Side-chain swaps in a minibinder against a bacterial DUF86 protein

The target is a DUF86 domain-containing protein from bacteria.

Target sequence: MSNHEIIESLDWITECIGLIRERFAKIRVPDDFVLTPEGITLLDAISMRLQVIGETVKQIQKTNPAFLQSDASIDWDKIVRFRDLVSHHYEHIDHEIVFDICHTHIPKLGEVIRSMRMALSQNGIFPSQ

Starting binder: MSEAAREQARRLRAAENYDQILEIFLDIYELQIKEGKLTPEEAAELKRLIREVLREIRRRAAQ

Predicted complex (target, then binder):
């Protein structure tokens, strides 16, 4: 995967994070996800964005593993493992786990993705004498 | 409870943060669904314990 393709993937993850955060703003406590049809719709919509993030991370990990390893603060394997649950065994999604992912993990991931994206843009400076 | 279930329960009771809970949750999912090493009853009990531990971690973070 080229640096341009990685930047596009990081921008895609950033867009997914934005949608998750907009949707999660309507949730106050974990049970809000399951007490109403609207909450269930938000849970499903957030879970789909989490799957897309995990798939995008998986593709970067396969083609450019050293890039992700440059940040040790995120457990990238765990993100890919959660994507597997959403994609294949969605009936085992736990709304309390999704709440904690949104509340605790998503803000940190957003910061790390932004930092990685900026570092790649700076590394695009021409080698000059 | 089986040895696999008891091990996950010990991990949950020792957990101190959300990252550890997510790791254990994914391990329980894989043990139950991919490996067939947990009964539905054991998985349900472990999921109940996850909720209790998450509530405790949230309570501590609010202090």
């Amino acid at each position: 995967m080229s640096n341009h393709e990685i930047i596009e993937s990081l921008d895609w993850i950033t867009e997914c994070i934005g949608l998750i955060r907009e949707r999660f703003a309507k949730i106050r406590v974990p049970d809000d996800f399951v007490l109403t049809p609207e909450g269930i719709t938000l849970l499903d919509a957030i879970s789909m964005r989490l799957q897309v993030i995990g798939e995008t991370v998986k593709q970067i990990q396969k083609t450019n593993p050293a890039f992700l390893q440059s940040d040790a603060s995120i457990d990238w394997d765990k993100i890919v493992r959660f994507r597997d649950l959403v994609s294949h065994h969605y009936e085992h999604i736990d709304h309390e786990i999704v709440f904690d992912i949104c509340h605790t993990h998503i803000p940190k991931l957003g910061e790390v993705i932004r930092s990685m994206r900026m570092a790649l843009s700076q590394n695009g400076i021409f080698p000059s004498q | 409870m089986s040895e696999a279930a008891r091990e996950q329960a010990r991990r949950l009771r020792a957990a101190e943060n959300y990252d550890q809970i997510l790791e254990i949750f994914l391990d329980i999912y894989e043990l139950q669904i991919k490996e067939g090493k947990l009964t539905p009853e054991e998985a349900a009990e472990l999921k109940r314990l996850i909720r209790e531990v998450l509530r405790e971690i949230r309570r501590r973070a609010a202090q």

Every structure and every shift in binding described here comes from computation, not measurement.

1. Q: Q32, on the binder's second helix, only grazes the target's H92. What does Q32->V do?

A: The swap is predicted to be deleterious, so the starting binder remains the baseline, the best design so far. Valine rests against target Y90, but contacts shift elsewhere, and binder D19 loses its hydrogen bond to target H105. That rearrangement may cost more than it returns.

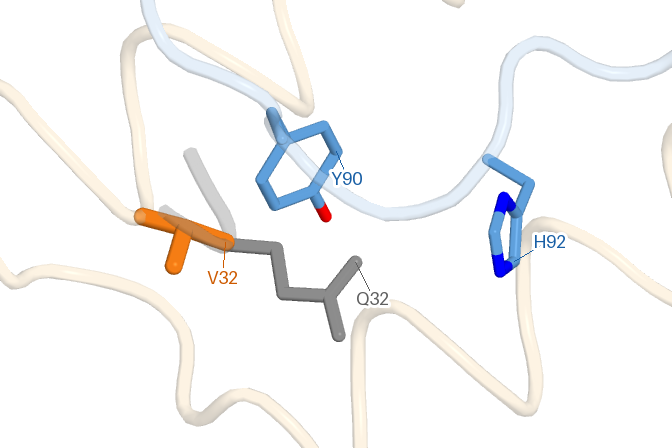
Q32->V near target Y90 and H92, with the old side chain gray, the new one orange and target residues blue. Each close-up shows one of several predicted models, with close polar atoms joined by dashes; some don't hold up in repeat predictions, and the text doesn't count them.

2. Q: Y18, also on helix 2, lies against target D100 and T104. What happens when Y18->F removes its hydroxyl?

A: The design is predicted to bind far better and becomes the baseline. F18 keeps target D100 and trades T104 for I97, I101 and H105. Without its polar tip, the ring probably settles more easily against the two nonpolar isoleucines.

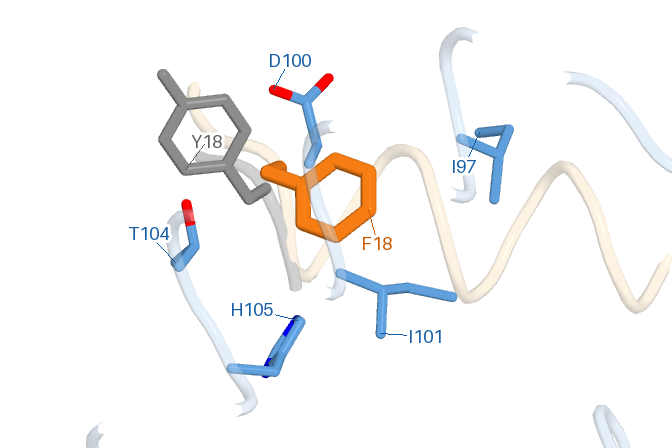
Y18->F with target I97, D100, I101, T104 and H105.

3. Q: Farther along helix 2, I33 leans on target H89 and H92. How does I33->V fare?

A: It underperforms badly in silico, and isoleucine stays. The variant has no reliable modelled placement on the target, so its contacts cannot be read. Valine, one carbon smaller, may fail to reach the histidines.

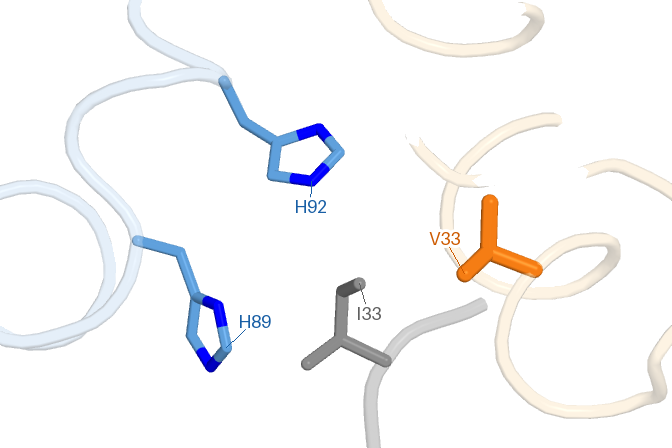
I33->V overlaid on the baseline's pose, beside target H89 and H92.

4. Q: L26, in the middle of helix 2, sits among target K78, R81 and F82. What comes of L26->M?

A: Predicted binding is far worse, and the swap is dropped. Methionine touches the same residues plus target L85, while binder F25 loses contact with target L85 and D94. The longer chain may be displacing its neighbor.

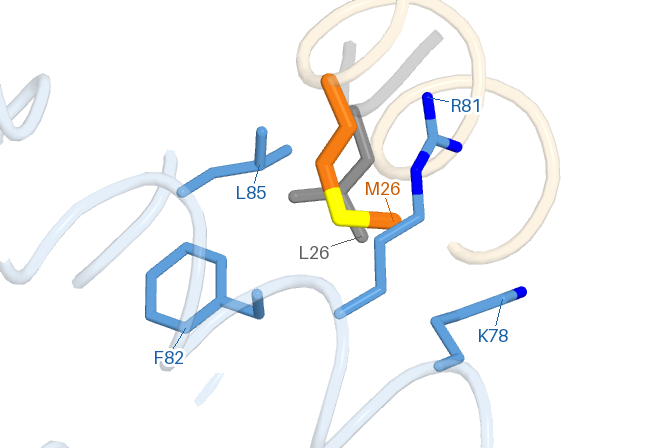
L26->M with target K78, R81, F82 and L85.

5. Q: Binder L26 contacts target K78, R81 and F82; binder Y29 hydrogen-bonds to target D84 and touches L85 and H89; and L54, on binder helix 3, meets target E96. What about L26->Y, Y29->Q and L54->D together?

A: The trio is predicted to destabilize the complex greatly, so the baseline holds. No trustworthy bound arrangement emerges. Tyrosine could crowd position 26 and aspartate could repel target E96, but the swaps cannot be judged separately.

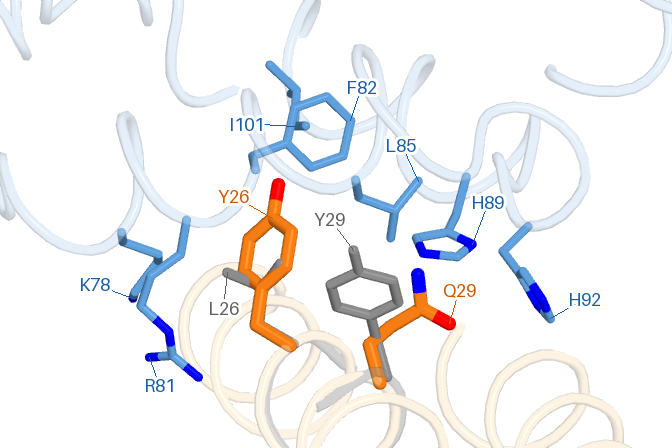
L26->Y and Y29->Q overlaid on the baseline's pose, near target K78, R81, F82, L85 and H89.

6. Q: R51, on helix 3, rests against target E96. What is the effect of R51->H?

A: It is predicted to be beneficial and is carried forward. Histidine still touches target E96, and now both contacts and hydrogen-bonds to D94. A compact polar ring seems to fit this acidic spot better than a long, positively charged chain.

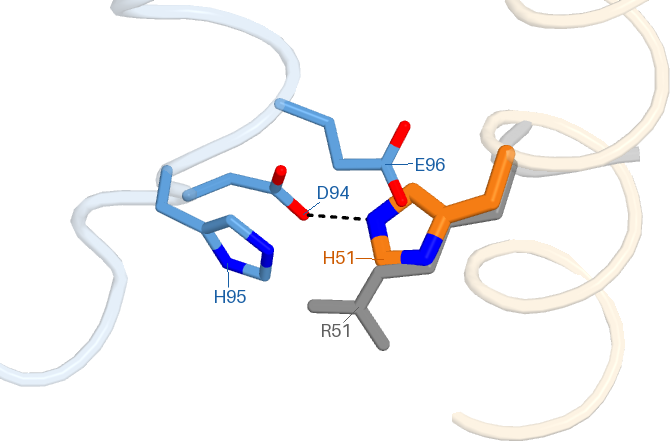
R51->H with target D94, H95 and E96.

7. Q: Binder I21 (helix 2) and I50 (helix 3) only brush target I97, while binder F25 lies against target L85, D94 and I97. How do I21->V, F25->Y and I50->M perform together?

A: They outperform the baseline in silico, and all three are kept. Y25 retains the old contacts, adds target F82 and hydrogen-bonds to the backbone of H92 and D94. Binder M50 settles against target D94 and I97, while binder V21 stays marginal. The new hydroxyl and the fuller packing are both plausible contributors, though neither is tested alone.

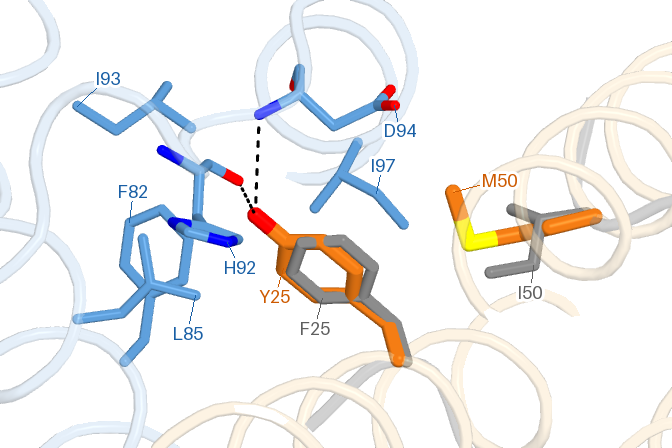
F25->Y and I50->M with target F82, L85, H92, D94 and I97.

8. Q: Y29, on helix 2, hydrogen-bonds to target D84 and touches L85, H89 and H92. What does Y29->F change?

A: The swap is predicted to be neutral, and tyrosine stays. Phenylalanine preserves the ring contacts but cannot bond to target D84, suggesting that this hydrogen bond adds little.

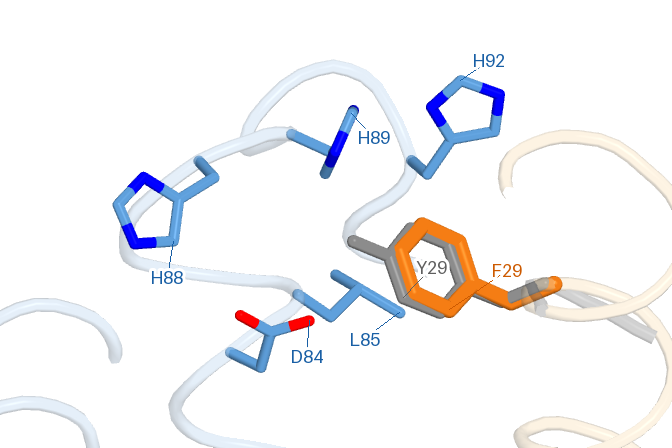
Y29->F with target D84, L85, H89 and H92.

9. Q: What if Y29->R replaces that same ring, beside target D84, L85, H89 and H92, with a positive charge?

A: Predicted binding is about the same, leaving the baseline in place. Arginine forms a salt bridge with target E91 and a hydrogen bond to the backbone of L85. Binder Y25 loses contact with target F82 and L85, so gains and losses may cancel.

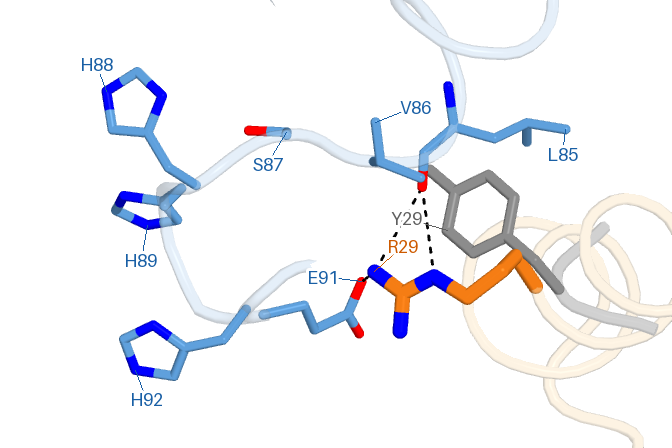
Y29->R with target L85, H89, E91 and H92.

10. Q: Binder H51 hydrogen-bonds to target D94 and presses against D94 and E96. How does H51->N compare?

A: It is predicted to bind worse, so histidine remains. Asparagine keeps the hydrogen bond and the contact with target E96, but no longer packs against D94. Arginine also lacks that packing, which points to the ring's fit as histidine's likely advantage.

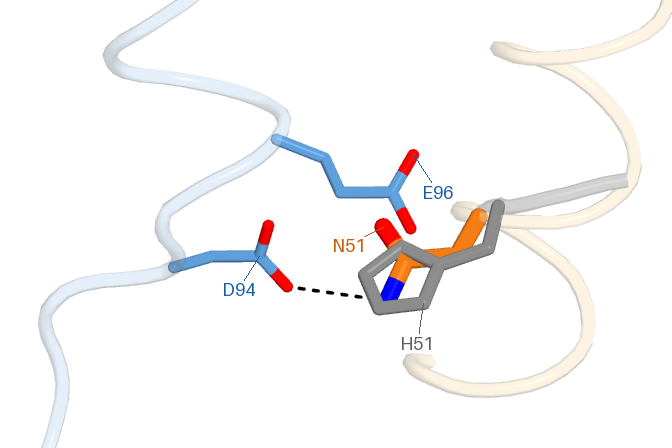
H51->N with target D94 and E96.

11. Q: R58, on helix 3, forms salt bridges with target E96 and D100 and a hydrogen bond to the E96 backbone. What follows from R58->I?

A: The swap is predicted to be strongly deleterious and is discarded. Isoleucine scarcely reaches target D100, and binder E23 also loses its salt bridge to target K78. A short nonpolar chain presumably leaves the two acidic residues without a suitable partner.

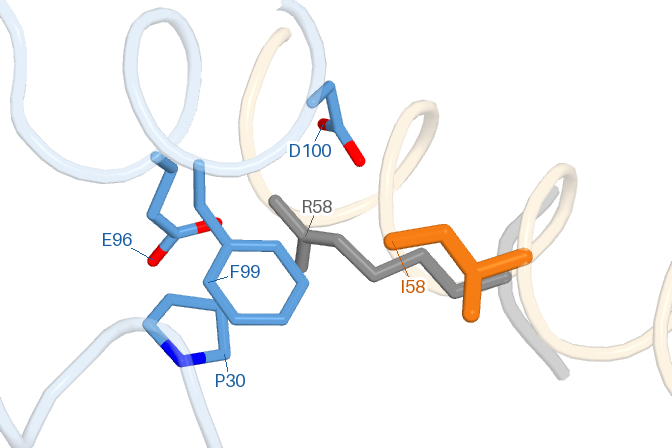
R58->I with target P30, E96, F99 and D100.

12. Q: Back at binder L26, nestled among target K78, R81 and F82, what does L26->V do?

A: This design underperforms in silico, and leucine is retained. Valine touches target R81 and F82 but misses K78, which also loses its salt bridge to binder E23. Since methionine fares poorly too, the site appears to favor leucine's particular length and shape.

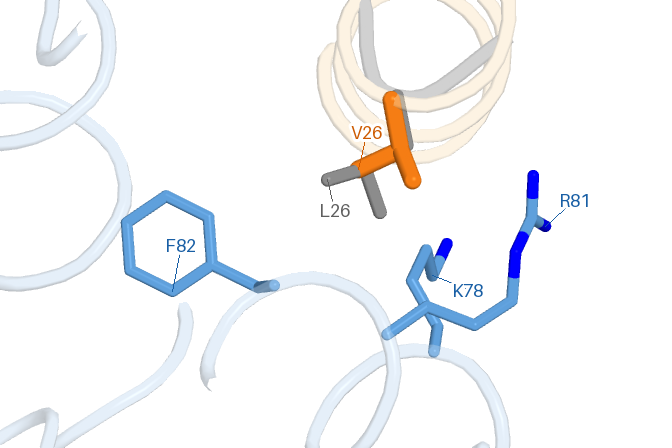
L26->V with target K78, R81 and F82.

13. Q: E30, on helix 2, makes a salt bridge with target R81. What is the result of E30->Y?

A: The predicted effect is neutral, and the baseline stands. Tyrosine finds no lasting contact, and binder E23 loses its salt bridges to target K78 and R81. However, E23 also escapes the like charge of target D75, and the backbone of binder L26 gains a hydrogen bond to R81. These changes may offset one another.

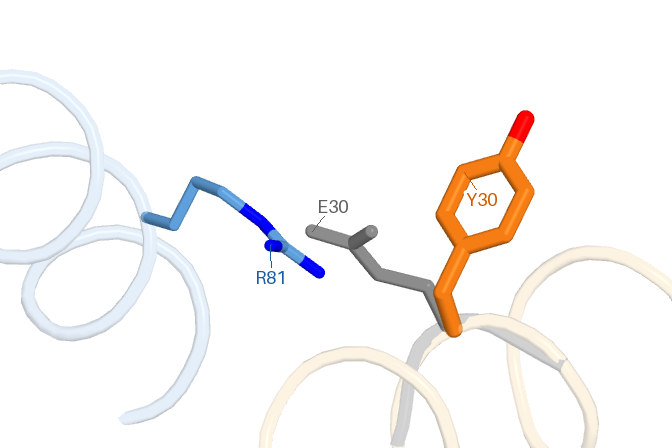
E30->Y with target R81.

14. Q: Y29->G removes the binder side chain that meets target D84, L85, H89 and H92. How does the complex respond?

A: Its predicted stability hardly changes, and the swap is not adopted. Glycine only skims target L85. Binder K34 loses its salt bridge to target D84, and binder Y25 its hydrogen bond to the backbone of target D94. The contacts do not explain why these losses are tolerated.

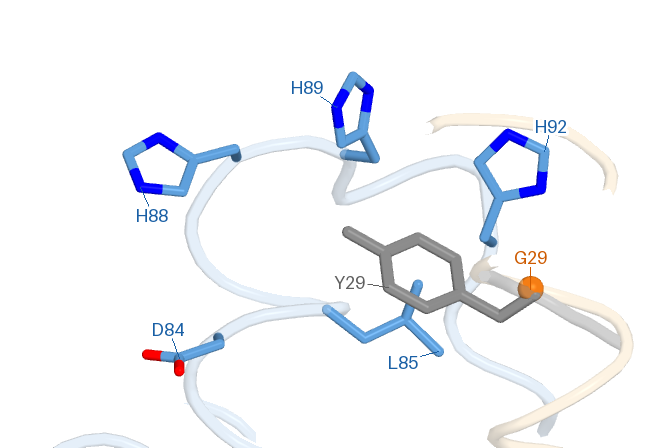
Y29->G with target D84, L85, H89 and H92.

15. Q: Binder Y25 touches target F82, L85, D94 and I97 and bonds to the backbone of H92 and D94. Binder Y29 meets target D84, L85, H89 and H92, and binder K34 pairs with D84. What do Y25->K, Y29->G and K34->H do together?

A: They are predicted to destabilize the complex, and none is kept. K25 holds only the target H92 backbone bond and the I97 contact. Binder G29 has no stable partner, and binder H34 just grazes target H89. Because Y29->G alone is neutral, the cost probably involves the lost ring at 25, the swap at 34, or the combination.

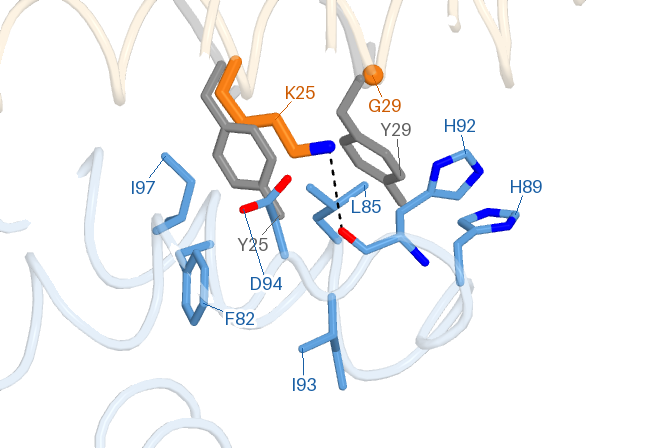
Y25->K and Y29->G with target F82, L85, H89, H92, D94 and I97.

16. Q: E7, on binder helix 1, has no consistent target contact, binder I33 leans on target H89 and H92, and K47, on binder helix 3, brushes target D94. What about E7->R, I33->L and K47->R?

A: The design performs about as well as the baseline in silico and does not replace it. Each new residue mirrors its predecessor's contacts. Leucine matches isoleucine in size, which may explain why it is tolerated at 33 when valine is not.

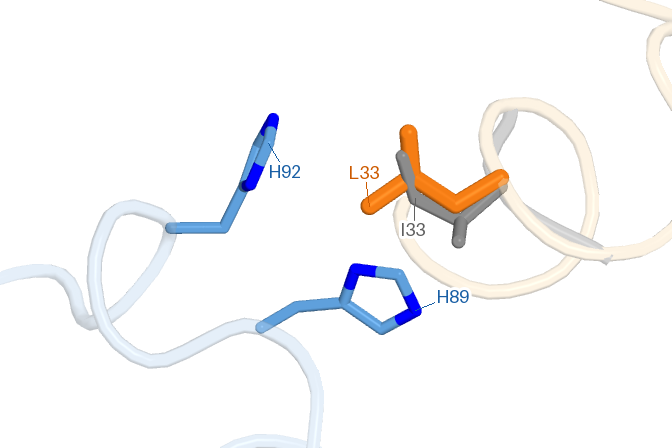
I33->L with target H89 and H92.

The best design overall is design 7, which carries Y18->F, I21->V, F25->Y, I50->M and R51->H. It is predicted to bind far better than the start, with a confidently modelled interface.

Final binder: MSEAAREQARRLRAAENFDQVLEIYLDIYELQIKEGKLTPEEAAELKRLMHEVLREIRRRAAQ

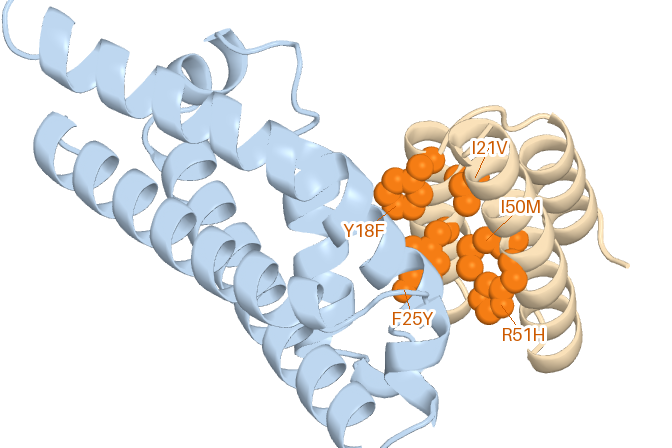
The final complex, with the target pale blue, the binder pale orange and side chains that differ from the start as orange spheres.

For this target, the predictions favor closely fitted side chains along binder helices 2 and 3. On helix 2, they prefer phenylalanine at 18 against target I97 and I101, leucine at 26 among target K78, R81 and F82, and isoleucine or leucine at 33 against target H89 and H92. Tyrosine at 25, bonding to the target's backbone at H92 and D94, is favored as part of a set with valine at 21 and methionine at 50. Helix 3 faces an acidic surface, where the predictions favor histidine at 51 beside target D94, and arginine at 58 bridging target E96 and D100.

Binder positions 29 and 30 look forgiving despite their modelled contacts. The predictions argue against replacing leucine at 26 with a longer or shorter chain, putting valine at 32 or 33, using asparagine at 51, or trading arginine at 58 for a short nonpolar residue. Giving up the ring at 25 also looks risky, though that evidence comes only from a combined swap.